# Fitting a minibinder to a bacterial cytidyltransferase-like domain

The surface this binder covers is an exposed strand and the loop that follows it, flanked by charged helix residues, on a bacterial cytidyltransferase-like domain-containing protein. Every structure and outcome here is a computed prediction, and none comes from an experiment.

Target sequence: MEFSGLSPKNVLMEKWGSAHGRFQPLHNEHLEYLLEAKKRCHYLWIGITQFNIKNLSESPEDRHRELPFNNPFSYFERVEMITNALVNENIPLSDFGLFPFPIETPRLLHDFLPTSIPIFTTICEEWNRHKISMLTSMGYKVVVLWERLEKSIEGKNIRLSIAHGNNDWENTVPTTTKYLVEKYNIQARLQNLNGPNVMDNKF

Starting binder, 71 residues: MKYKVIVVEYDPELEDRSDVRDKALAEGEKYLRDKGLGDLKPVLIIFRYPSEGENGKRRLTVRIYFTRKKS

Here is the predicted structure of the unmutated complex.
């Protein structure tokens, strides 16, 4: 007798599912998240948030996330980054698509993702719960994939490490992300965004 | 990374995801004690498969992952 209820084959597979994130940059925990979300659906729609980095809107919960230093990659550079990472994990191009997801401007969301498509998400901080509450109030079915109890890779620490020129970030991102950090010279880009106005070292 | 598969039974009218998380955590910590794995701790709880339980209860298959404690 086979206990198929514990195998991936017996998990209810959505035709379409969705995931989303800022991905500035895509790091290893983001990749784990996308791969787990892909296991739950035949086709994964991947929403890129804060996609318009020249016209970022203010949100009480997202005010620091909208700073130019926190958004060094363009929308398309993130499309390339996510695509490269998933292809490198043997996910075919026919199994996922990327789209803008304006979570920072919630009134627009229904134009970009219908409520018939479930949203896969994760929890490691309180703001994740706040996001879940907002999405649920807008009629989305939100499915929490996991709760991480401690220690999370943070995009902020990766961006700071790149800007300072140390190598600590390299083990926290996929090799496909590392390639694009180098290709687009993100170190120089971050230093320019963080020039005399921010990294003044006023100790 | 070492993990344990746990099936958590809960009452959907009285209990939410946090209650299920806490039950899974308790089971995971018991597993570590029973196996003499005191150098490990839970780090990640993956919510996998819902199923029907008995008497109005529900079940959720959960994976709990462990990592070494920092010394």
């Amino acid at each position: 007798m086979e206990f198929s209820g514990l195998s991936p084959k017996n998990v209810l597979m959505e035709k379409w599912g969705s995931a989303h994130g800022r991905f500035q940059p895509l790091h290893n925990e983001h990749l784990e998240y996308l791969l787990e979300a892909k296991k739950r659906c035949h086709y994964l729609w991947i929403g890129i948030t804060q996609f318009n980095i020249k016209n970022l809107s203010e949100s009480p919960e997202d005010r620091h996330r909208e700073l130019p230093f926190n958004n060094p990659f363009s929308y398309f550079e993130r499309v390339e980054m996510i695509t490269n990472a998933l292809v490198n994990e043997n996910i075919p191009l026919s199994d996922f698509g990327l789209f803008p997801f304006p979570i920072e401007t919630p009134r627009l969301l229904h134009d970009f993702l219908p409520t018939s498509i479930p949203i896969f998400t994760t929890i490691c901080e309180e703001w994740n719960r706040h996001k879940i509450s907002m999405l649920t109030s807008m009629g989305y079915k939100v499915v929490v994939l996991w709760e991480r109890l401690e220690k999370s890779i943070e995009g902020k620490n990766i961006r700071l490490s790149i800007a300072h020129g140390n190598n600590d970030w390299e083990n926290t991102v996929p090799t496909t992300t590392k390639y694009l950090v180098e290709k687009y010279n993100i170190q120089a880009r971050l230093q320019n965004l963080n020039g005399p106005n921010v990294m003044d070292n006023k100790f | 990374m070492k993990y344990k598969v746990i099936v958590v039974e809960y009452d959907p009218e009285l209990e939410d995801r946090s209650d299920v998380r806490d039950k899974a955590l308790a089971e995971g910590e018991k597993y570590l004690r029973d196996k003499g794995l005191g150098d490990l701790k839970p780090v990640l709880i993956i919510f996998r498969y819902p199923s029907e339980g008995e008497n109005g209860k529900r079940r959720l298959t959960v994976r709990i992952y462990f990592t070494r404690k920092k010394s």

The binder's second strand pairs with target residues L145 to L149, lying beside target W146, while its first helix approaches target R129 and V144. A script chooses the mutations, all in the binder, and each mutant is compared with the best design so far, the incumbent. Residues belong to the binder unless identified as the target's.

## 1. V43L and K70W

V43, in the second strand, shares a backbone hydrogen bond with target L149, while K70, in a loop, has no lasting contact. What happens when both grow bulkier?

The calculation strongly disfavors the mutant and finds no reliable pose. Leucine suits strands less well than valine, which may matter, but either mutation could be responsible.

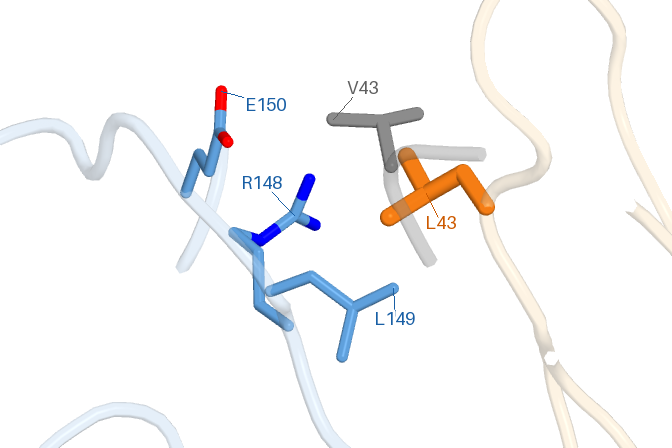
V43L near target R148, L149 and E150, overlaid on the earlier pose, with the old side chain gray, the new one orange and target residues blue. Each close-up shows one of several predicted models, with close polar atoms joined by dashes; the text goes by what most predictions agree on, which may be fewer bonds.

## 2. R21N and I45L

R21, on the helix, forms a salt bridge with target E147 and sits near the like-charged target R129. I45 bonds to the same glutamate backbone to backbone. How do asparagine and leucine fare here?

They are heavily disfavored, and the binder cannot be placed with confidence. Asparagine cannot make a salt bridge and leucine lacks isoleucine's strand-friendly beta branch, so both links to target E147 may suffer.

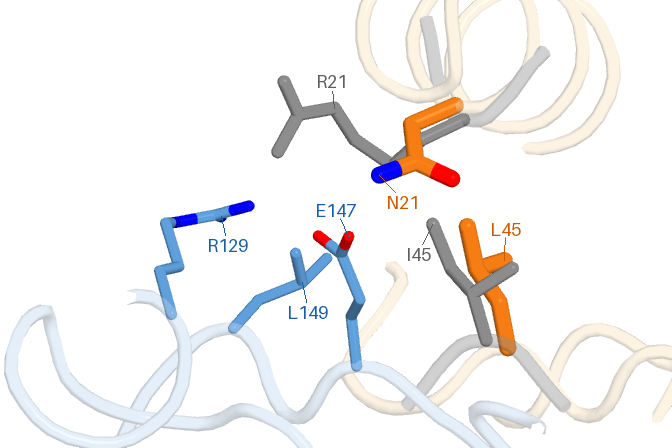
R21N and I45L near target R129, E147 and L149, overlaid on the earlier pose.

## 3. P42R and I46V

In the second strand, P42 grazes target L149 and I46 rests against target W146. What comes of exchanging the proline for arginine and trimming the isoleucine?

This mutant is disfavored by a wide margin, with no dependable pose. Losing proline's rigidity or some cover over the tryptophan could explain it.

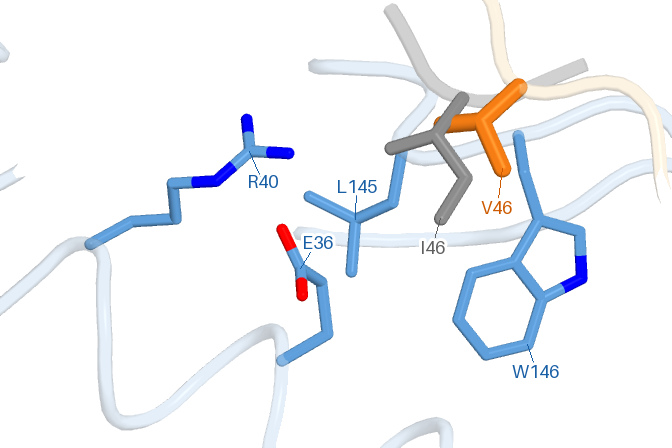
I46V near target E36, R40 and W146, overlaid on the earlier pose.

## 4. S18F and T67K

Neither S18 on the helix nor T67 in the third strand touches the target steadily. What do an aromatic ring and a positive charge do there?

The calculation favors the pair, and the mutant becomes the incumbent. F18 packs against target R129, and K67 forms a salt bridge with target E150. The pose shifts, taking R17 off target V144 and Y49 off target V11. A ring suits arginine's flat, charged tip and lysine complements glutamate, so both mutations plausibly help.

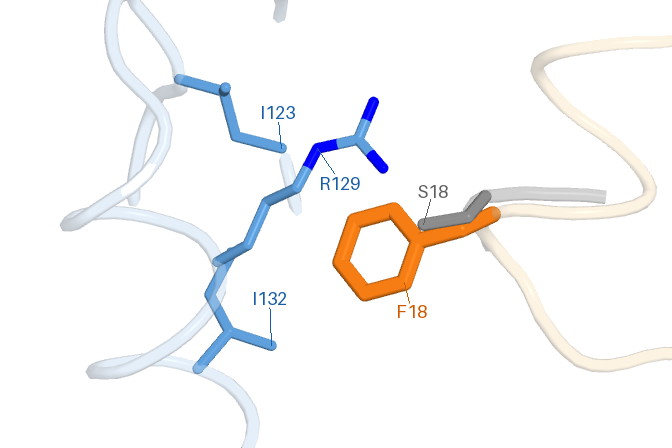
S18F near target I123, R129 and I132, with the old binder overlaid on the new pose.

## 5. L44M and I45V

L44 lies against target W146 and R148. I45 bonds to the backbone of target E147 and now also packs against target L149. How are two conservative swaps received?

They are strongly disfavored by the calculation. M44 keeps both neighbors, whereas V45 keeps its hydrogen bond but loses target L149. In the shifted pose, the helix gains contacts while F47 leaves target E147. The shorter valine is a plausible cause, though it is not tested alone.

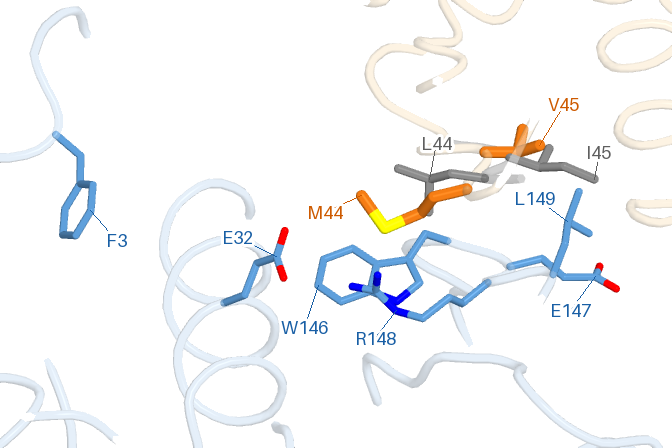
L44M and I45V near target W146, E147, R148 and L149.

## 6. L25A and Y49D

L25, on the helix, brushes target L149, and Y49, in the second strand, now leans on target L12. What follows when both shrink?

The calculation disfavors this sharply. The pose moves, A25 has no regular partner, and D49 meets target V11. A charged aspartate is probably a poor substitute for a ring beside these oily residues.

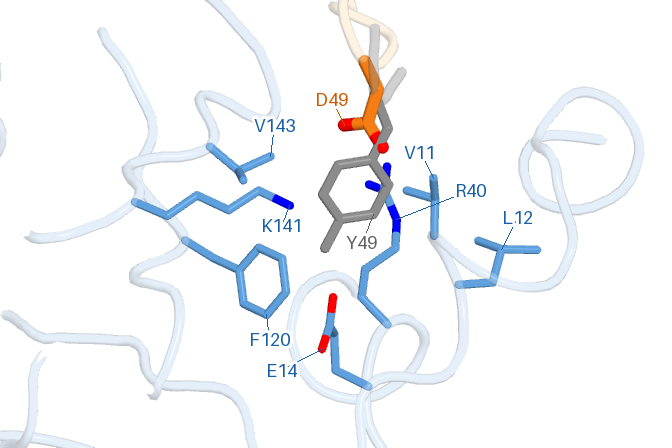
Y49D near target V11, L12 and R40.

## 7. R17E and K67S

R17, on the helix, packs against target I132 and hydrogen-bonds to the backbone of target V142. K67 pairs with target E150. What if one charge is reversed and the other removed?

The mutant is heavily disfavored, and no convincing pose emerges. Glutamate cannot donate arginine's hydrogen bond and serine cannot form lysine's salt bridge, so either loss may count.

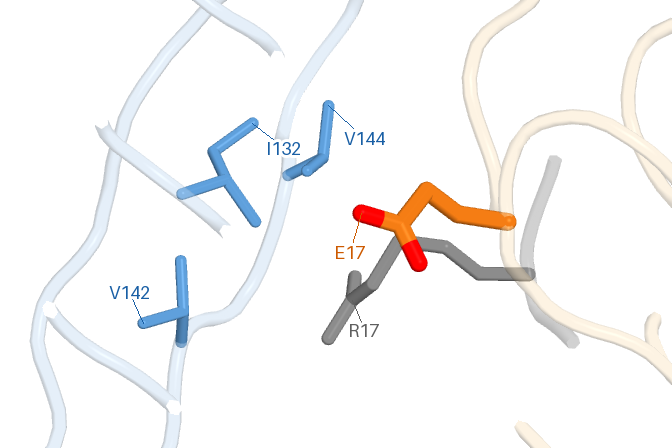
R17E near target I132, V142 and V144, overlaid on the earlier pose.

## 8. R17W and I46K

R17 still meets target I132 and V142, and I46 rests on target W146. How does the interface respond when the helix trades a charge for a ring and the strand gains a charge?

This mutant is favored and takes over as the incumbent. W17 settles against target I123 and V144, and K46 still packs on target W146, although F47 loses target E147. The broad indole probably covers the hydrophobic patch well, while lysine's carbon stem can stand in for isoleucine. Their separate contributions are unknown.

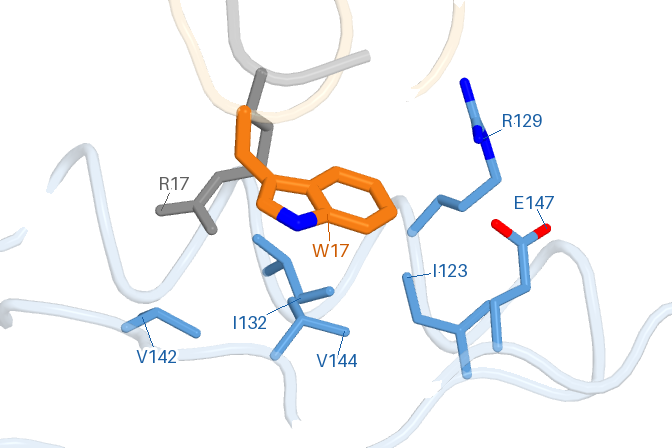
R17W near target I123, I132, V144 and E147.

## 9. F18L and R48Y

F18 lies against target R129, while R48, in the second strand, currently has no steady partner. What is the effect of removing one ring and adding another?

The calculation rates the two designs about equally, so the incumbent stays. L18 only skims target R129, and Y48 lightly touches target F3, L6 and R40. Both changes may be minor, or they may offset each other.

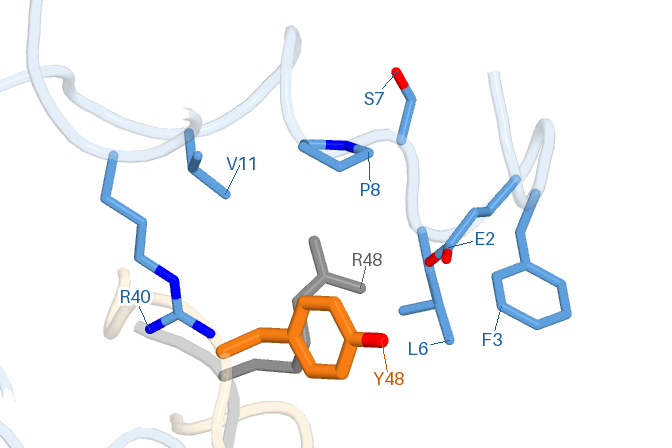
R48Y near target F3, L6 and R40.

## 10. V43K and L44Y

V43 bonds to the backbone of target L149 and packs against target E150, while L44 covers target W146 and R148. How do lysine and tyrosine serve in their place?

The pair is disfavored by a large margin. Both residues keep the same partners, the pose shifts, and K67 adds packing against target E150. K43 forms no salt bridge with that glutamate, but the contacts do not explain so large a drop.

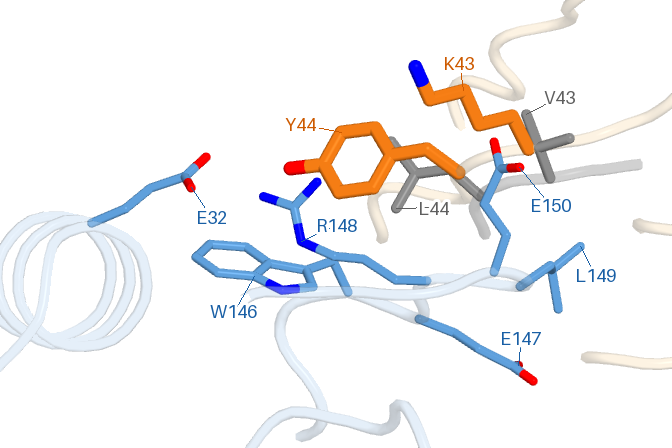
V43K and L44Y near target W146, R148, L149 and E150.

## 11. K46E and F47Y

K46 rests on target W146. F47 packs along target V144, L145 and W146, and its backbone bonds to target R40 and L145. What do a charge reversal and an added hydroxyl bring?

The calculation strongly disfavors them. E46 leaves the tryptophan and sits near the like-charged target E36. Y47 keeps its packing but loses the bond to target R40, while W17 picks up target I132. Repulsion and the missing bond are both likely costs.

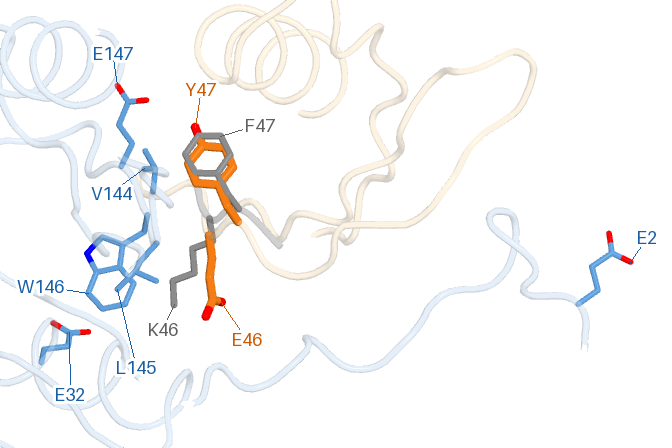
K46E and F47Y near target V144, L145 and W146.

## 12. L44M and F47A

L44 lies on target W146 and R148, and F47 combines packing along target V144 to W146 with two backbone bonds. What happens with a flexible methionine and a mere methyl group?

The calculation favors this mutant, making it the incumbent. M44 keeps its partners, and A47 gives up the packing but retains both bonds, to target R40 and L145. As the pose shifts, W17 gains packing and a hydrogen bond with target E147, and F18 reaches target I123.

Removing the ring may let the helix settle more snugly. L44M also appeared in the disfavored fifth mutant, so it does not guarantee a gain.

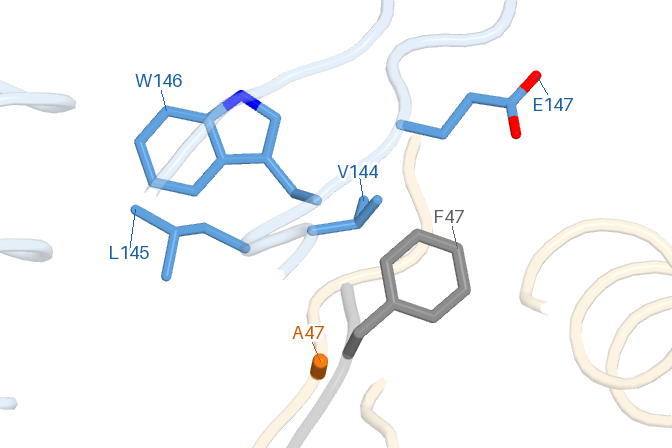
F47A near target V144, L145, W146 and E147.

## 13. A47L and R48Y

A47 holds target R40 and L145 through its backbone. R48 now forms a salt bridge with target E36, close to the like-charged target R40. How do leucine and tyrosine compare?

They are heavily disfavored, despite new contacts. L47 keeps both bonds and touches target F3, while Y48 exchanges the salt bridge for a backbone bond to target L6. Y10, P12 and E15 also engage the target's N-terminus.

The lost salt bridge may matter, since R48 had none when R48Y appeared in the neutral ninth mutant. Renewed bulk at position 47 is another candidate.

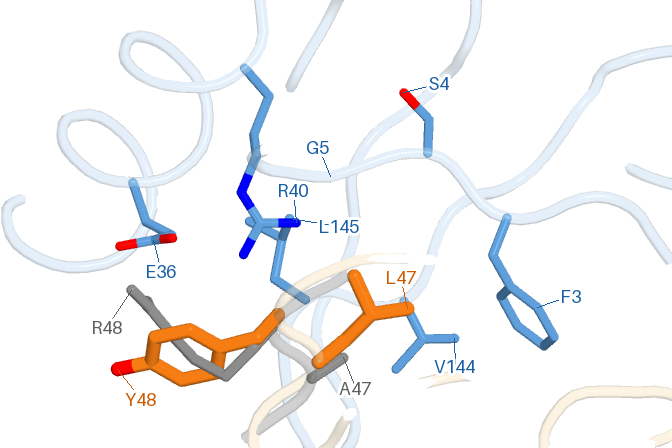
A47L and R48Y near target F3, E36, R40 and L145.

## 14. W17L and R48K

W17 packs against target I123, V144 and E147 and hydrogen-bonds to the last. R48 pairs with target E36. What results from smaller side chains of similar character?

The calculation sharply disfavors the mutant. L17 only grazes target V144, and K48 finds no lasting partner. The pose shifts, with R21 losing its packing on target E147 and Y49 meeting target L12. Hydrophobicity and charge alone seem insufficient without the original reach and shape.

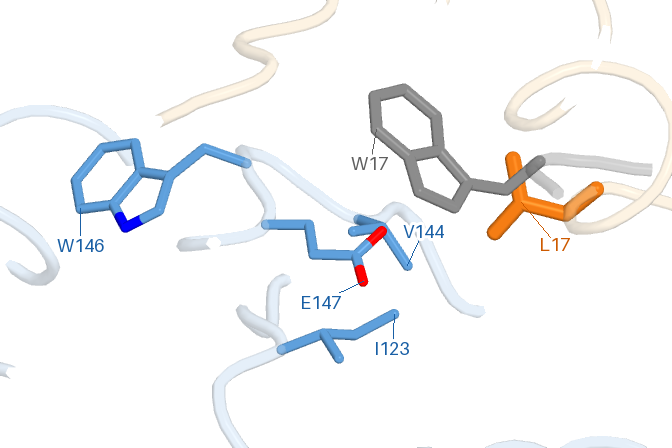
W17L near target I123, V144 and E147.

## 15. F18M and R21N

F18 sits against target I123 and R129. R21, also near target R129, packs on target E147 and forms a salt bridge with it. How does the helix fare with methionine and asparagine?

This pair is strongly disfavored and yields no trustworthy pose. Both mutants containing R21N end this way, which suggests that the salt bridge matters, although each carries a second mutation.

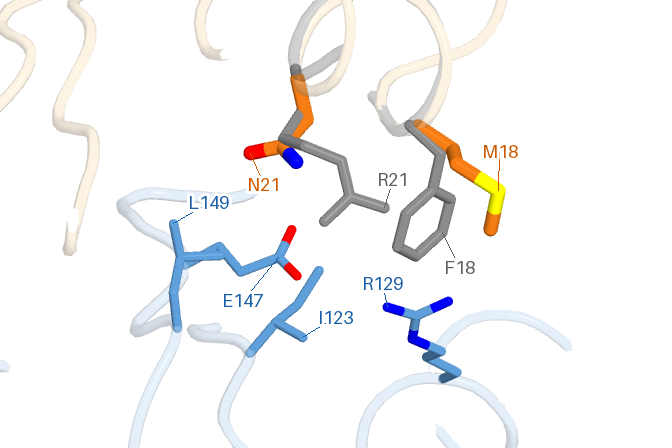
F18M and R21N near target I123, R129 and E147, overlaid on the earlier pose.

## 16. V43I and M44N

V43 contacts target L149 and E150, and M44 spans target W146 and R148. What do an extra carbon and a short polar side chain change?

The mutant is disfavored by the calculation, plainly but not drastically. I43 keeps valine's contacts. N44 packs against and hydrogen-bonds to target R148 but loses target W146, and the new bond probably fails to repay that loss.

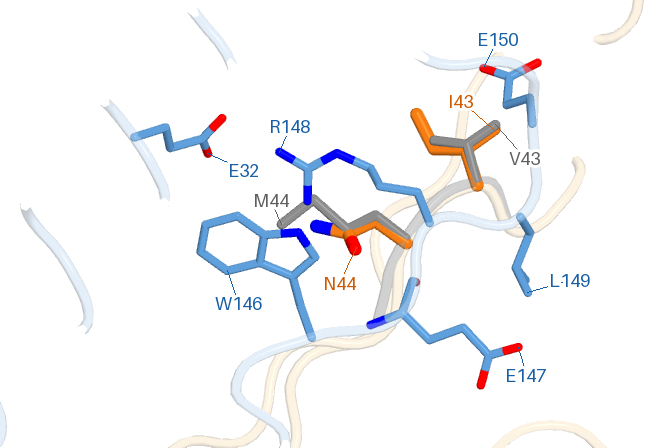
V43I and M44N near target W146, R148 and E150.

## 17. K46L and A47Q

K46 packs on target W146 and now also forms a salt bridge with target E36. A47 makes backbone bonds to target R40 and L145. What do leucine and glutamine offer?

The calculation heavily disfavors them and cannot settle on a pose. Leucine cannot pair with the glutamate, and glutamine may crowd the space that alanine leaves free.

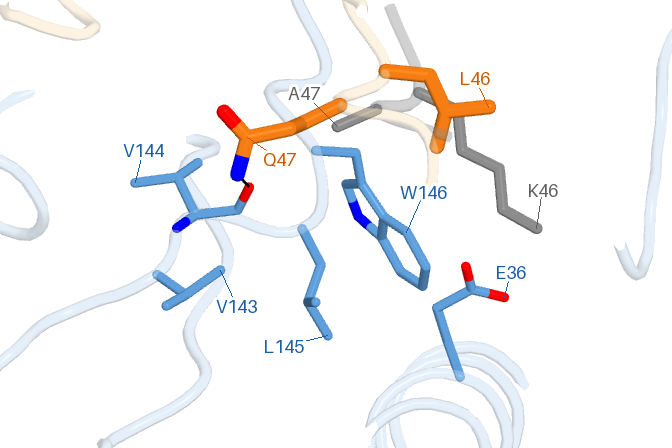
K46L and A47Q near target E36, L145 and W146, overlaid on the earlier pose.

## The design and its target

The best design overall is the twelfth mutant, carrying R17W, S18F, L44M, I46K, F47A and T67K. The calculation favors it greatly over the start, and its predicted interface is confident.

Final binder: MKYKVIVVEYDPELEDWFDVRDKALAEGEKYLRDKGLGDLKPVMIKARYPSEGENGKRRLTVRIYFKRKKS

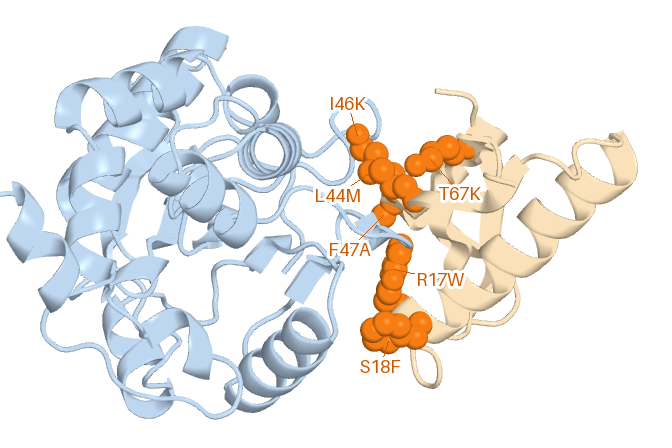
The final complex, with the target pale blue, the binder pale orange and side chains that differ from the start as orange spheres.

Because mutations come in pairs, preferences at single positions are inferences. The predictions favor a strand whose backbone at positions 43, 45 and 47 pairs with target L149, E147 and L145, using valine, isoleucine and a small alanine. Position 44 suits a nonpolar chain, such as methionine or leucine, across target W146 and R148. On the helix, they favor tryptophan at 17 over target I123, V144 and E147, and phenylalanine at 18 against target I123 and R129, though the evidence for that second ring is weaker.

Long positive side chains meet the target's glutamates: R21 pairs with target E147, K41 and K67 with target E150, and K46 and R48 with target E36. The predictions argue against breaking these pairs, placing acids at 17, 46 or 49, making 44 short and polar, or restoring bulk at 47. Even conservative swaps in the paired strand deserve caution.